# Mutations in a helical minibinder against a Micromonospora OmpR/PhoB-type domain

The starting design is an 83-residue minibinder with two helices lying against an OmpR/PhoB-type domain-containing protein from Micromonospora. All structures and changes in binding described here are computed, and none is measured.

Target sequence: MALGRLVVDQQRQQVSWAGQVLPLTRLERDVLAALASPPLRVWTYQQLYERVWGADYLEDAAAVRSTVKRLRAKLRDANATVAVESARGVGYSLVDANSHGRH

Starting design: MTEEERKEERKRELREEIEINGEITKELDAELDEIEKAMKEAKKRGDKELYKRLNAEDSVVFDAQERAYLREIFAKRELRELE

Structure prediction before any mutation:
């Protein structure tokens, strides 16, 4: 799957931006891969937690926030133009800032 | 003001936006790291009330960081369109 220059390689368990493999932890990679399947879809906190952590969501978003913060830092360090965006009180989505402007 | 002057002024504004919001994002990342460390310590001790208070604070600071993060990204996009 690709969005802009982001490529998710499930077989290699890698995510790259513009041909550069991103130095993601397993959780960061799994969150980004979920958000990219498909992009622009809002994933609820529960959906992300259960998909990535493999456990029932206990109504505490701290683990998801921490992972998103770290993922954003790595996307920013790579100069990626894709962004992890909050849907307030609902969850997160992956958007491409180059092709989907903020209103 | 000419269109060229207006465009150059906008580029300067965007470069400033990028620098300021990048600095805010990094500063808030450090603050979030401190809150997260304190949350882990509170959880180890079973201090549920402190954990709850820190979790609420973490959420507020995280939301502020996101605003800076997104402003930086969209400013970079607009600057690229002008160059």
């Amino acid at each position: 799957m690709a969005l802009g220059r982001l490529v998710v390689d499930q077989q290699r368990q890698q995510v790259s931006w513009a041909g550069q493999v991103l130095p993601l932890t397993r959780l960061e990679r799994d969150v980004l891969a979920a958000l990219a399947s498909p992009p622009l879809r809002v994933w609820t906190y529960q959906q992300l937690y259960e998909r990535v952590w493999g456990a029932d969501y206990l109504e505490d978003a701290a683990a998801v926030r921490s992972t998103v913060k770290r993922l954003r830092a790595k996307l920013r360090d790579a100069n990626a133009t894709v962004a992890v965006e909050s849907a307030r009180g609902v969850g997160y989505s992956l958007v491409d800032a180059n092709s989907h402007g903020r209103h | 003001m000419t269109e060229e002057e207006r465009k150059e002024e906008r580029k300067r504004e965007l470069r400033e936006e990028i620098e300021i919001n990048g600095e805010i994002t990094k500063e808030l990342d450090a603050e979030l790291d401190e809150i997260e460390k304190a949350m882990k310590e509170a959880k180890k001790r079973g201090d549920k009330e402190l954990y709850k208070r820190l979790n609420a604070e973490d959420s507020v600071v995280f939301d502020a960081q996101e605003r800076a993060y997104l402003r930086e990204i969209f400013a970079k996009r607009e600057l690229r369109e002008l160059e």

The binder's first helix meets target S66, K69 and R70 through L32, D33 and E36. Its second helix runs from target D60 and R65, past R72, R76 and R88, to A97 and N98. Each design is compared with the baseline, the best design up to that point. Mutations always refer to the binder.

## D33V+E66Q

D33V+E66Q is predicted to impair binding severely. In the baseline, binder D33 forms a salt bridge with target K69, while E66 pairs with target R72 and R88 and hydrogen-bonds to S86. The variant cannot be placed reliably on the target. Losing an acid from each helix is a plausible cause, although the two effects cannot be separated.

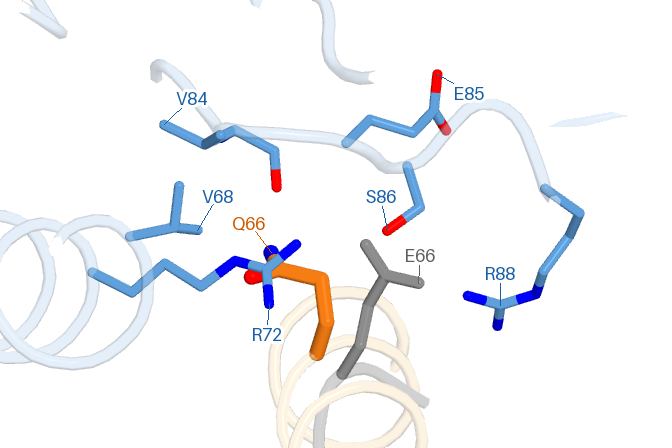
E66Q laid onto the earlier pose near target R72, S86 and R88, with the old side chain gray, the new one orange and target residues blue. Each close-up shows one of several predicted models, with close polar atoms joined by dashes; the text goes by what most predictions agree on, which may be fewer bonds.

## Y69K+R77S

With Y69K+R77S, the modelled interface deteriorates sharply. Binder Y69 originally rests against target R72 and A83 and hydrogen-bonds to the V84 backbone, while R77 lies against target A97 and N98. No dependable binding mode emerges for the variant. Replacing a ring with a positive charge beside target R72 may be responsible, but R77S could contribute.

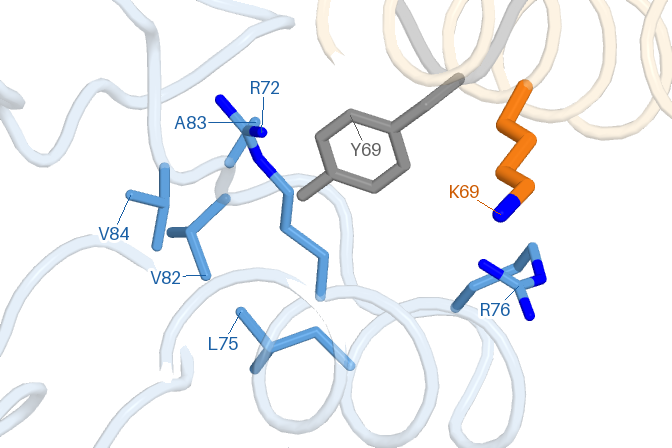
Y69K beside target R72, A83 and V84.

## E36S+E72W

E36S+E72W is expected to hurt binding. Serine at binder position 36 only grazes target S66, whereas glutamate hydrogen-bonds to it and pairs with K69 and R70. Binder W72 still lies against target R76 but cannot keep the salt bridge. New contacts elsewhere, including one between binder D29 and target R76, apparently do not compensate.

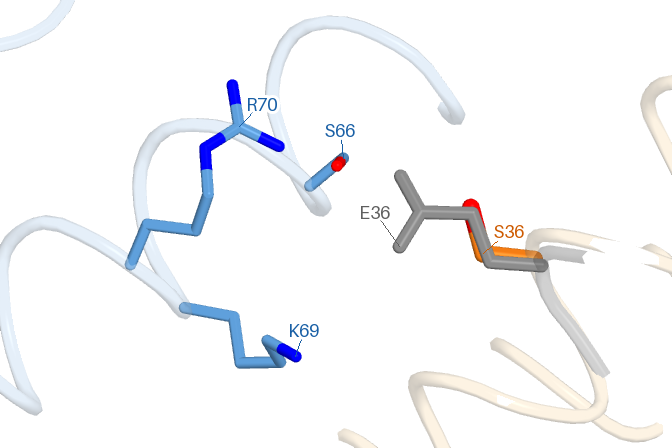
E36S facing target S66, K69 and R70.

## S59A+Q65Y

S59A+Q65Y is predicted to strengthen binding and becomes the baseline. Binder position 59 only brushes target R65 with either residue. Binder Y65, however, lies against target K69, which glutamine scarcely reaches. Binder D29 also gains a salt bridge to that lysine, while F62 loses several contacts. A ring covering the lysine's hydrocarbon chain is the likelier benefit, though neither mutation is tested alone.

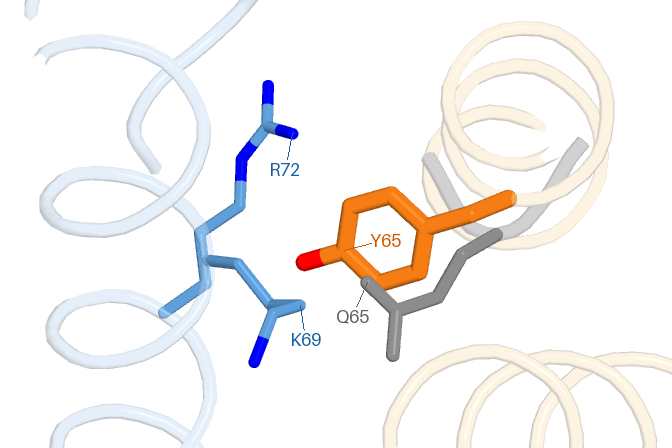
Q65Y next to target K69 and R72.

## Y65S+E66W

A large loss of binding is predicted for Y65S+E66W. Binder S65 no longer holds on to the target. Binder W66 leans on target R72 and E85, giving up the salt bridge to R72 and hydrogen bonds to S86 and Y92. The binder settles in a different position, and its D29, E36 and E72 each lose a salt bridge, so the disruption reaches both helices.

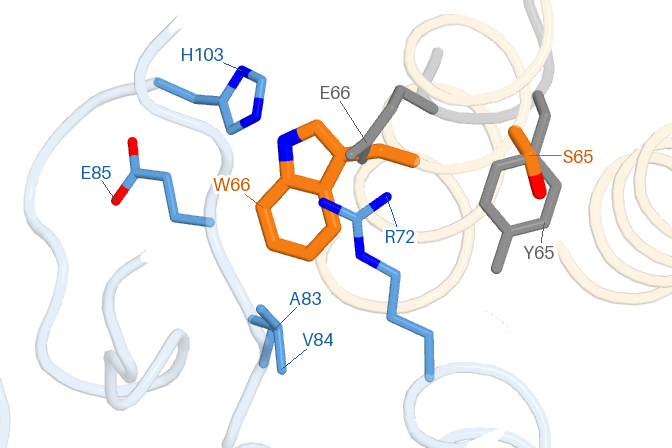
Y65S+E66W near target R72, V84 and E85, with the old binder laid onto the new pose.

## D29N

D29N leaves predicted binding essentially unchanged and is not kept. Binder N29 stays against target K69, with a hydrogen bond replacing the salt bridge, and binder D63 gains a salt bridge to target R88. The charge at position 29 seems dispensable, perhaps because other acids surround the same lysine.

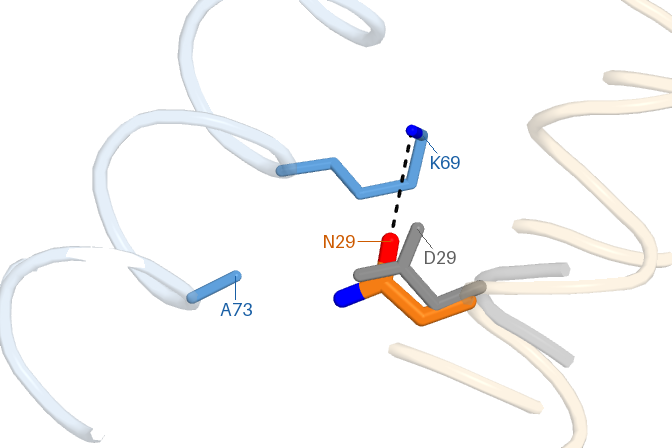
D29N near target K69 and A73.

## R77A

The modelled interface improves with R77A, which is carried forward. In the current baseline, binder R77 forms a salt bridge with target E85; alanine instead sits against target A97. Binder E66 also gains close contact with target R72. A short side chain may let the helix seat better, which would outweigh the lost ion pair.

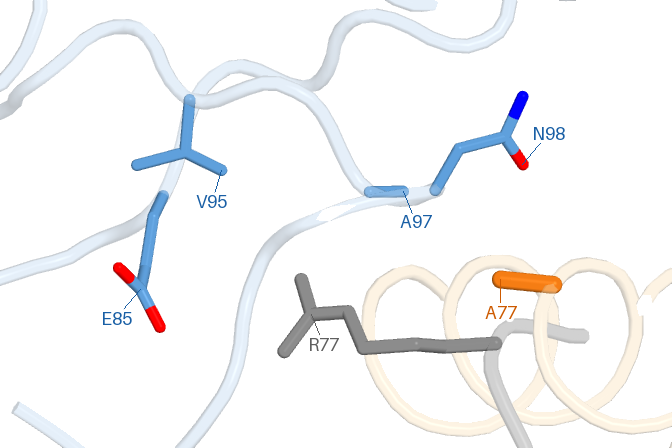
R77A among target E85, V95, A97 and N98.

## E36K+F62M

E36K+F62M is predicted to weaken binding greatly. Binder K36 keeps a hydrogen bond to target S66, but loses the salt bridges to K69 and R70 and brings a positive charge near R70. Binder M62 retains phenylalanine's contact with target R65 and adds K69. The charge reversal is the more likely problem, consistent with the design containing E36S, although both involve a second mutation.

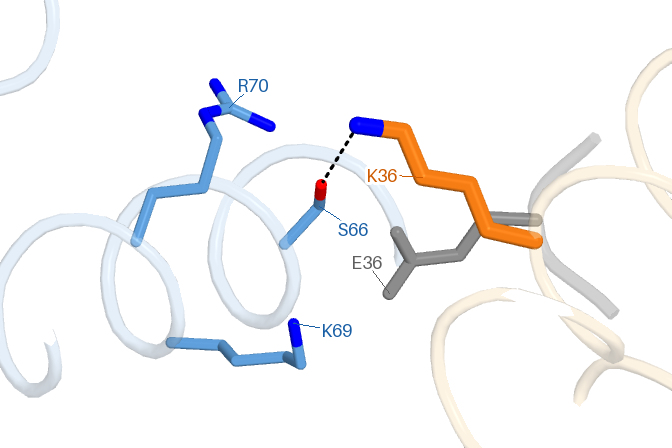
E36K facing target S66, K69 and R70.

## A77L

A77L is predicted to impair binding. Leucine keeps the contact with target A97 and reaches H100, while distant binder Y51 loses its packing against target D60. Extra local contact therefore brings no net benefit, and the added bulk may disturb how the helix lies.

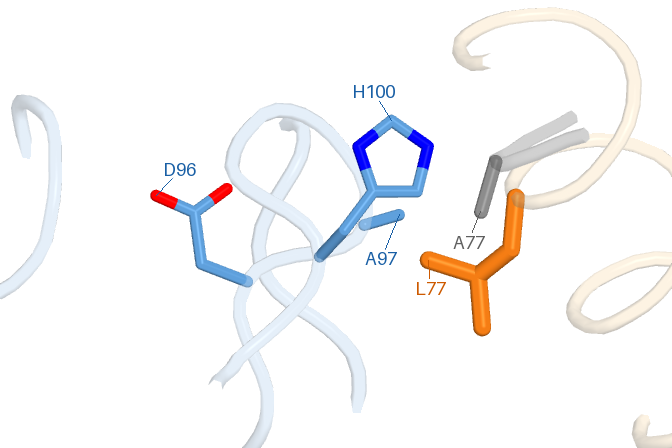
A77L near target D96, A97 and H100, with the old binder laid onto the new pose.

## F74Y

F74Y is expected to make little difference, so phenylalanine stays. Both rings lie against target A97 and H100. Tyrosine also touches and hydrogen-bonds to target E85, but that bond may merely replace interactions with water.

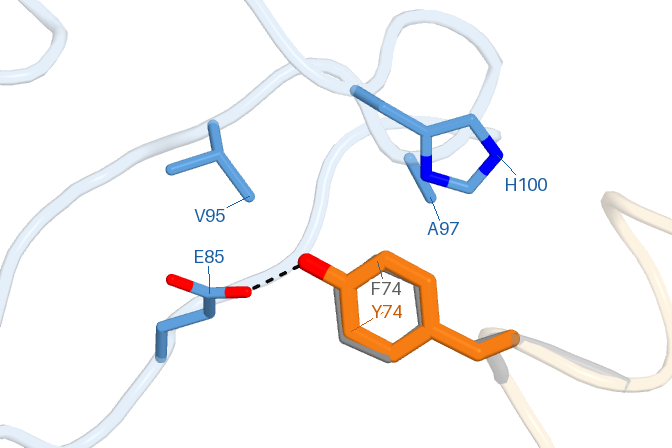
F74Y among target E85, V95, A97 and H100.

## D33E+D58A

The modelled interface holds steady with D33E+D58A, and the baseline stands. Binder E33 preserves aspartate's salt bridges to target K69 and R70, so either acid can reach. Binder A58 gives up a salt bridge to target R65, suggesting that this pairing is not essential.

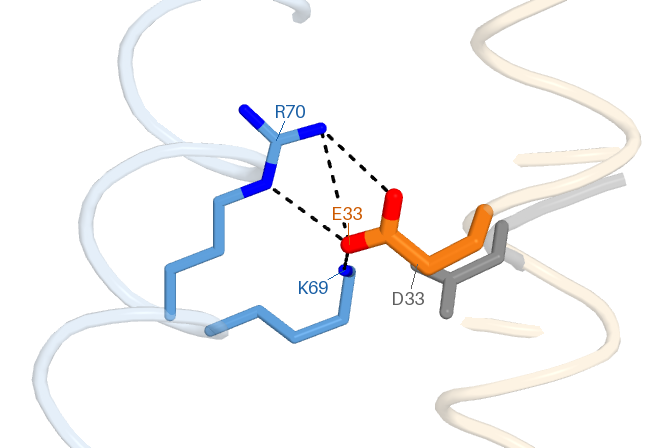
D33E opposite target K69 and R70.

## D29L

Predicted binding is about the same with D29L, which is not adopted. Leucine remains against target K69 without a salt bridge, and a few packing contacts change elsewhere. Together with D29N, this suggests that binder position 29 accepts acidic, neutral polar or hydrophobic side chains.

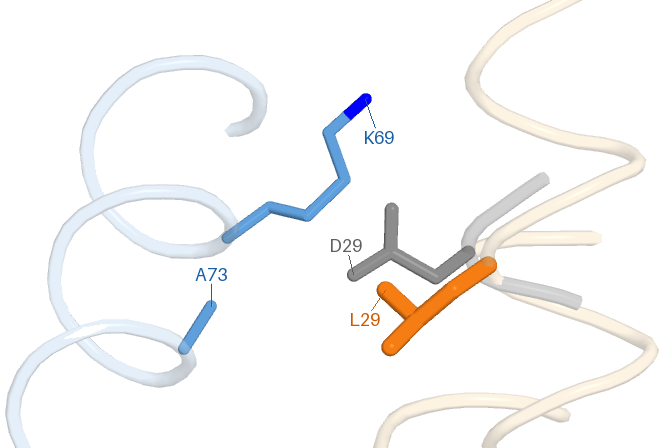
D29L near target K69 and A73.

## E66K

E66K is expected to hurt binding badly. Binder E66 pairs with target R72 and hydrogen-bonds to S86 and Y92, whereas the lysine variant has no reliable placement. This single mutation isolates position 66 as sensitive, probably because an amine cannot accept those hydrogen bonds and repels the arginine. The glutamine and tryptophan designs, which also remove the acid, fit this reading.

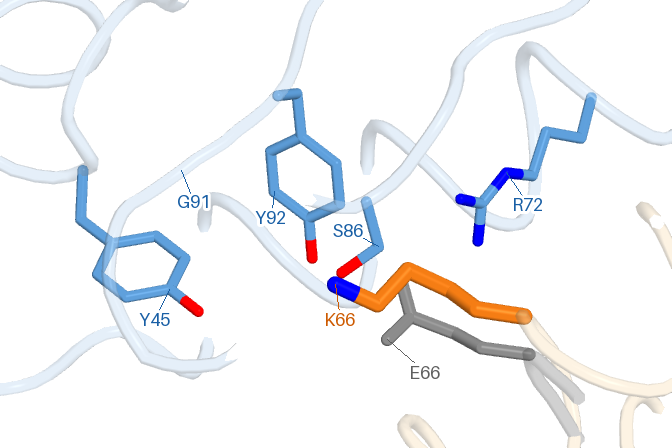
E66K laid onto the earlier pose near target R72, S86 and Y92.

## L32M+K76H

The modelled interface deteriorates markedly with L32M+K76H. Binder M32 keeps leucine's contact with target K69 and adds R65. Binder H76 makes no lasting contact, removing lysine's positive charge from beside target R76. Both changes look harmless, and although binder Y51 loses packing against target D60, the contacts do not explain a loss this large.

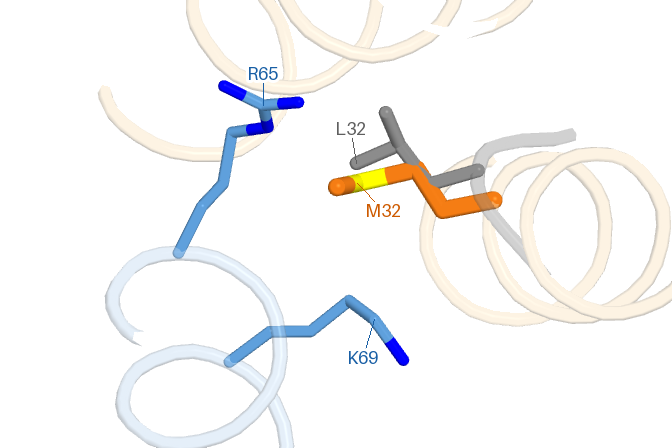
L32M beside target R65 and K69.

## E66D+I73T

E66D+I73T is predicted to improve binding and becomes the baseline. Binder D66 keeps the salt bridge to target R72 and the hydrogen bond to S86, loses the bond to Y92, and adds a salt bridge to R88. Binder R67 also comes to rest against target R88. Binder position 73 only skims target A83 and A97 with either residue. The shorter acid may fit better between the arginines, but a contribution from I73T cannot be excluded.

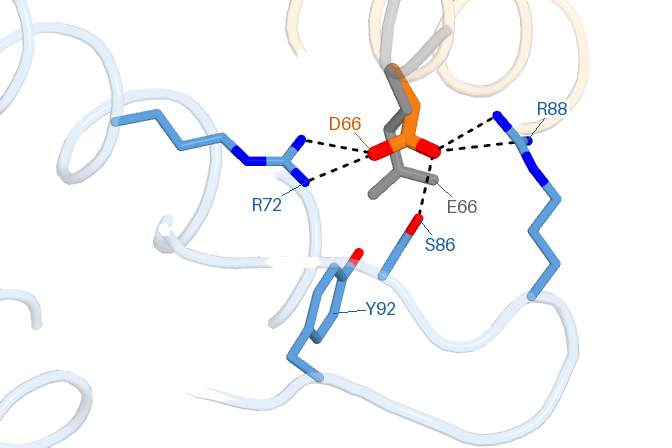
E66D among target R72, S86, R88 and Y92.

## L70H+R80N

L70H+R80N has no clear effect on predicted binding and is set aside. Binder H70 hydrogen-bonds to target E85, which leucine hardly meets, and Y69 gains a bond to the target V84 backbone. Meanwhile, binder N80 loses arginine's contacts with target T81 and N98 almost entirely, and D66 loses its bond to target S86. These gains and losses may cancel.

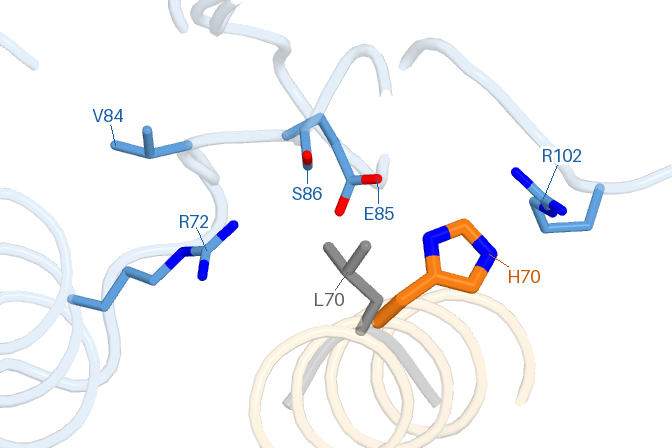
L70H near target V84, E85 and S86.

## D63A

D63A is expected neither to help nor to hurt, and aspartate is retained. Alanine removes a salt bridge to target R88, and binder R67 no longer rests against that arginine. With binder D66 also pairing with it, a second acid may be redundant.

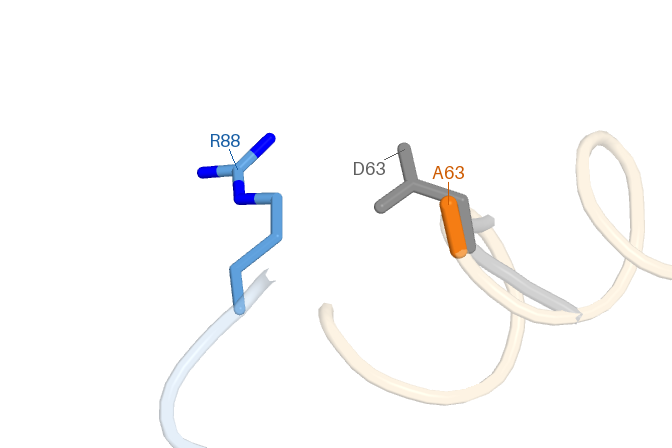
D63A opposite target R88.

## R67Q+E72N

With R67Q+E72N, predicted binding stays level and the baseline is unchanged. Binder Q67 removes a positive charge near target R88, along with most of the contact there. Binder N72 loses the salt bridge to target R76, and D66 loses its own to target R88. Relief of repulsion may offset the lost pairings, or each may matter little.

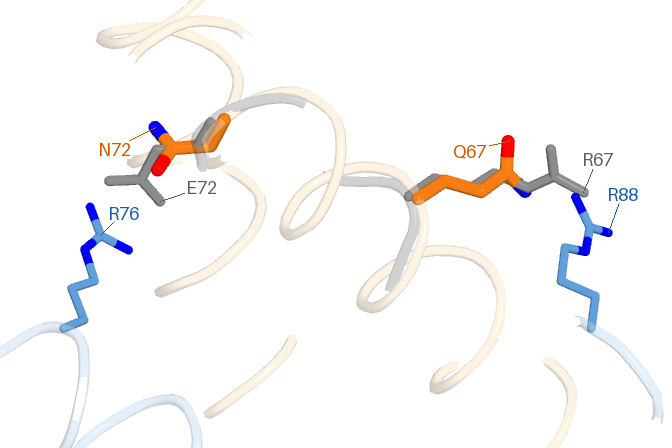
R67Q+E72N near target R76 and R88.

## A77G

The modelled interface is about as good with A77G, which is not carried forward. Glycine makes only marginal contact with target A97 and N98. Since it matches alanine, while arginine and leucine fare worse, small size at binder position 77 seems to matter more than contact with A97.

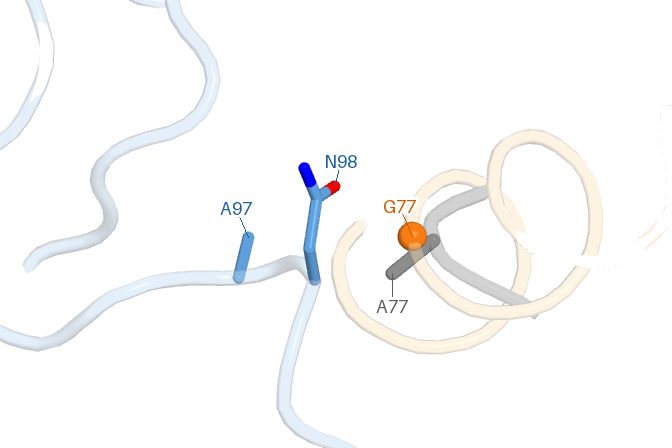
A77G beside target A97 and N98.

## The resulting design

The best design carries S59A+Q65Y+E66D+I73T+R77A. It is predicted to bind much more strongly than the starting design, and its interface is modelled with confidence.

Final sequence: MTEEERKEERKRELREEIEINGEITKELDAELDEIEKAMKEAKKRGDKELYKRLNAEDAVVFDAYDRAYLRETFAKAELRELE

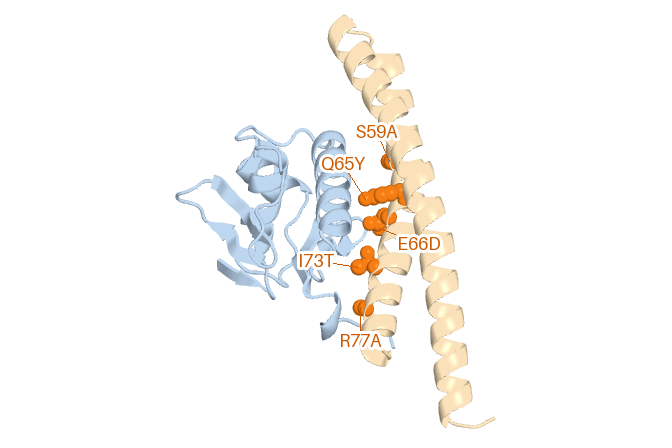
The final complex, with the target pale blue, the binder pale orange and side chains that differ from the start as orange spheres.

## What the target wants from a binder

The predictions favor acids at particular points on this basic surface. The clearest is binder position 66, where the final design's aspartate meets target R72, S86 and R88. Binder E36 and an acid at position 33 pair with target K69 and R70, although their importance is inferred only from paired mutations. The acids at binder positions 29, 58 and 63 appear individually replaceable.

Also on paired evidence, the predictions favor tyrosines at binder positions 65 and 69, lying against target K69 and R72. Binder position 74 accepts phenylalanine or tyrosine, and position 77 does best with alanine or glycine opposite target A97.

The main things to avoid are lysine at binder position 66, probably any loss of the acid there or at 36, and bulk at 77. L32M+K76H is also disfavored, for reasons that remain unclear. Extra contacts alone do not reliably improve predicted binding.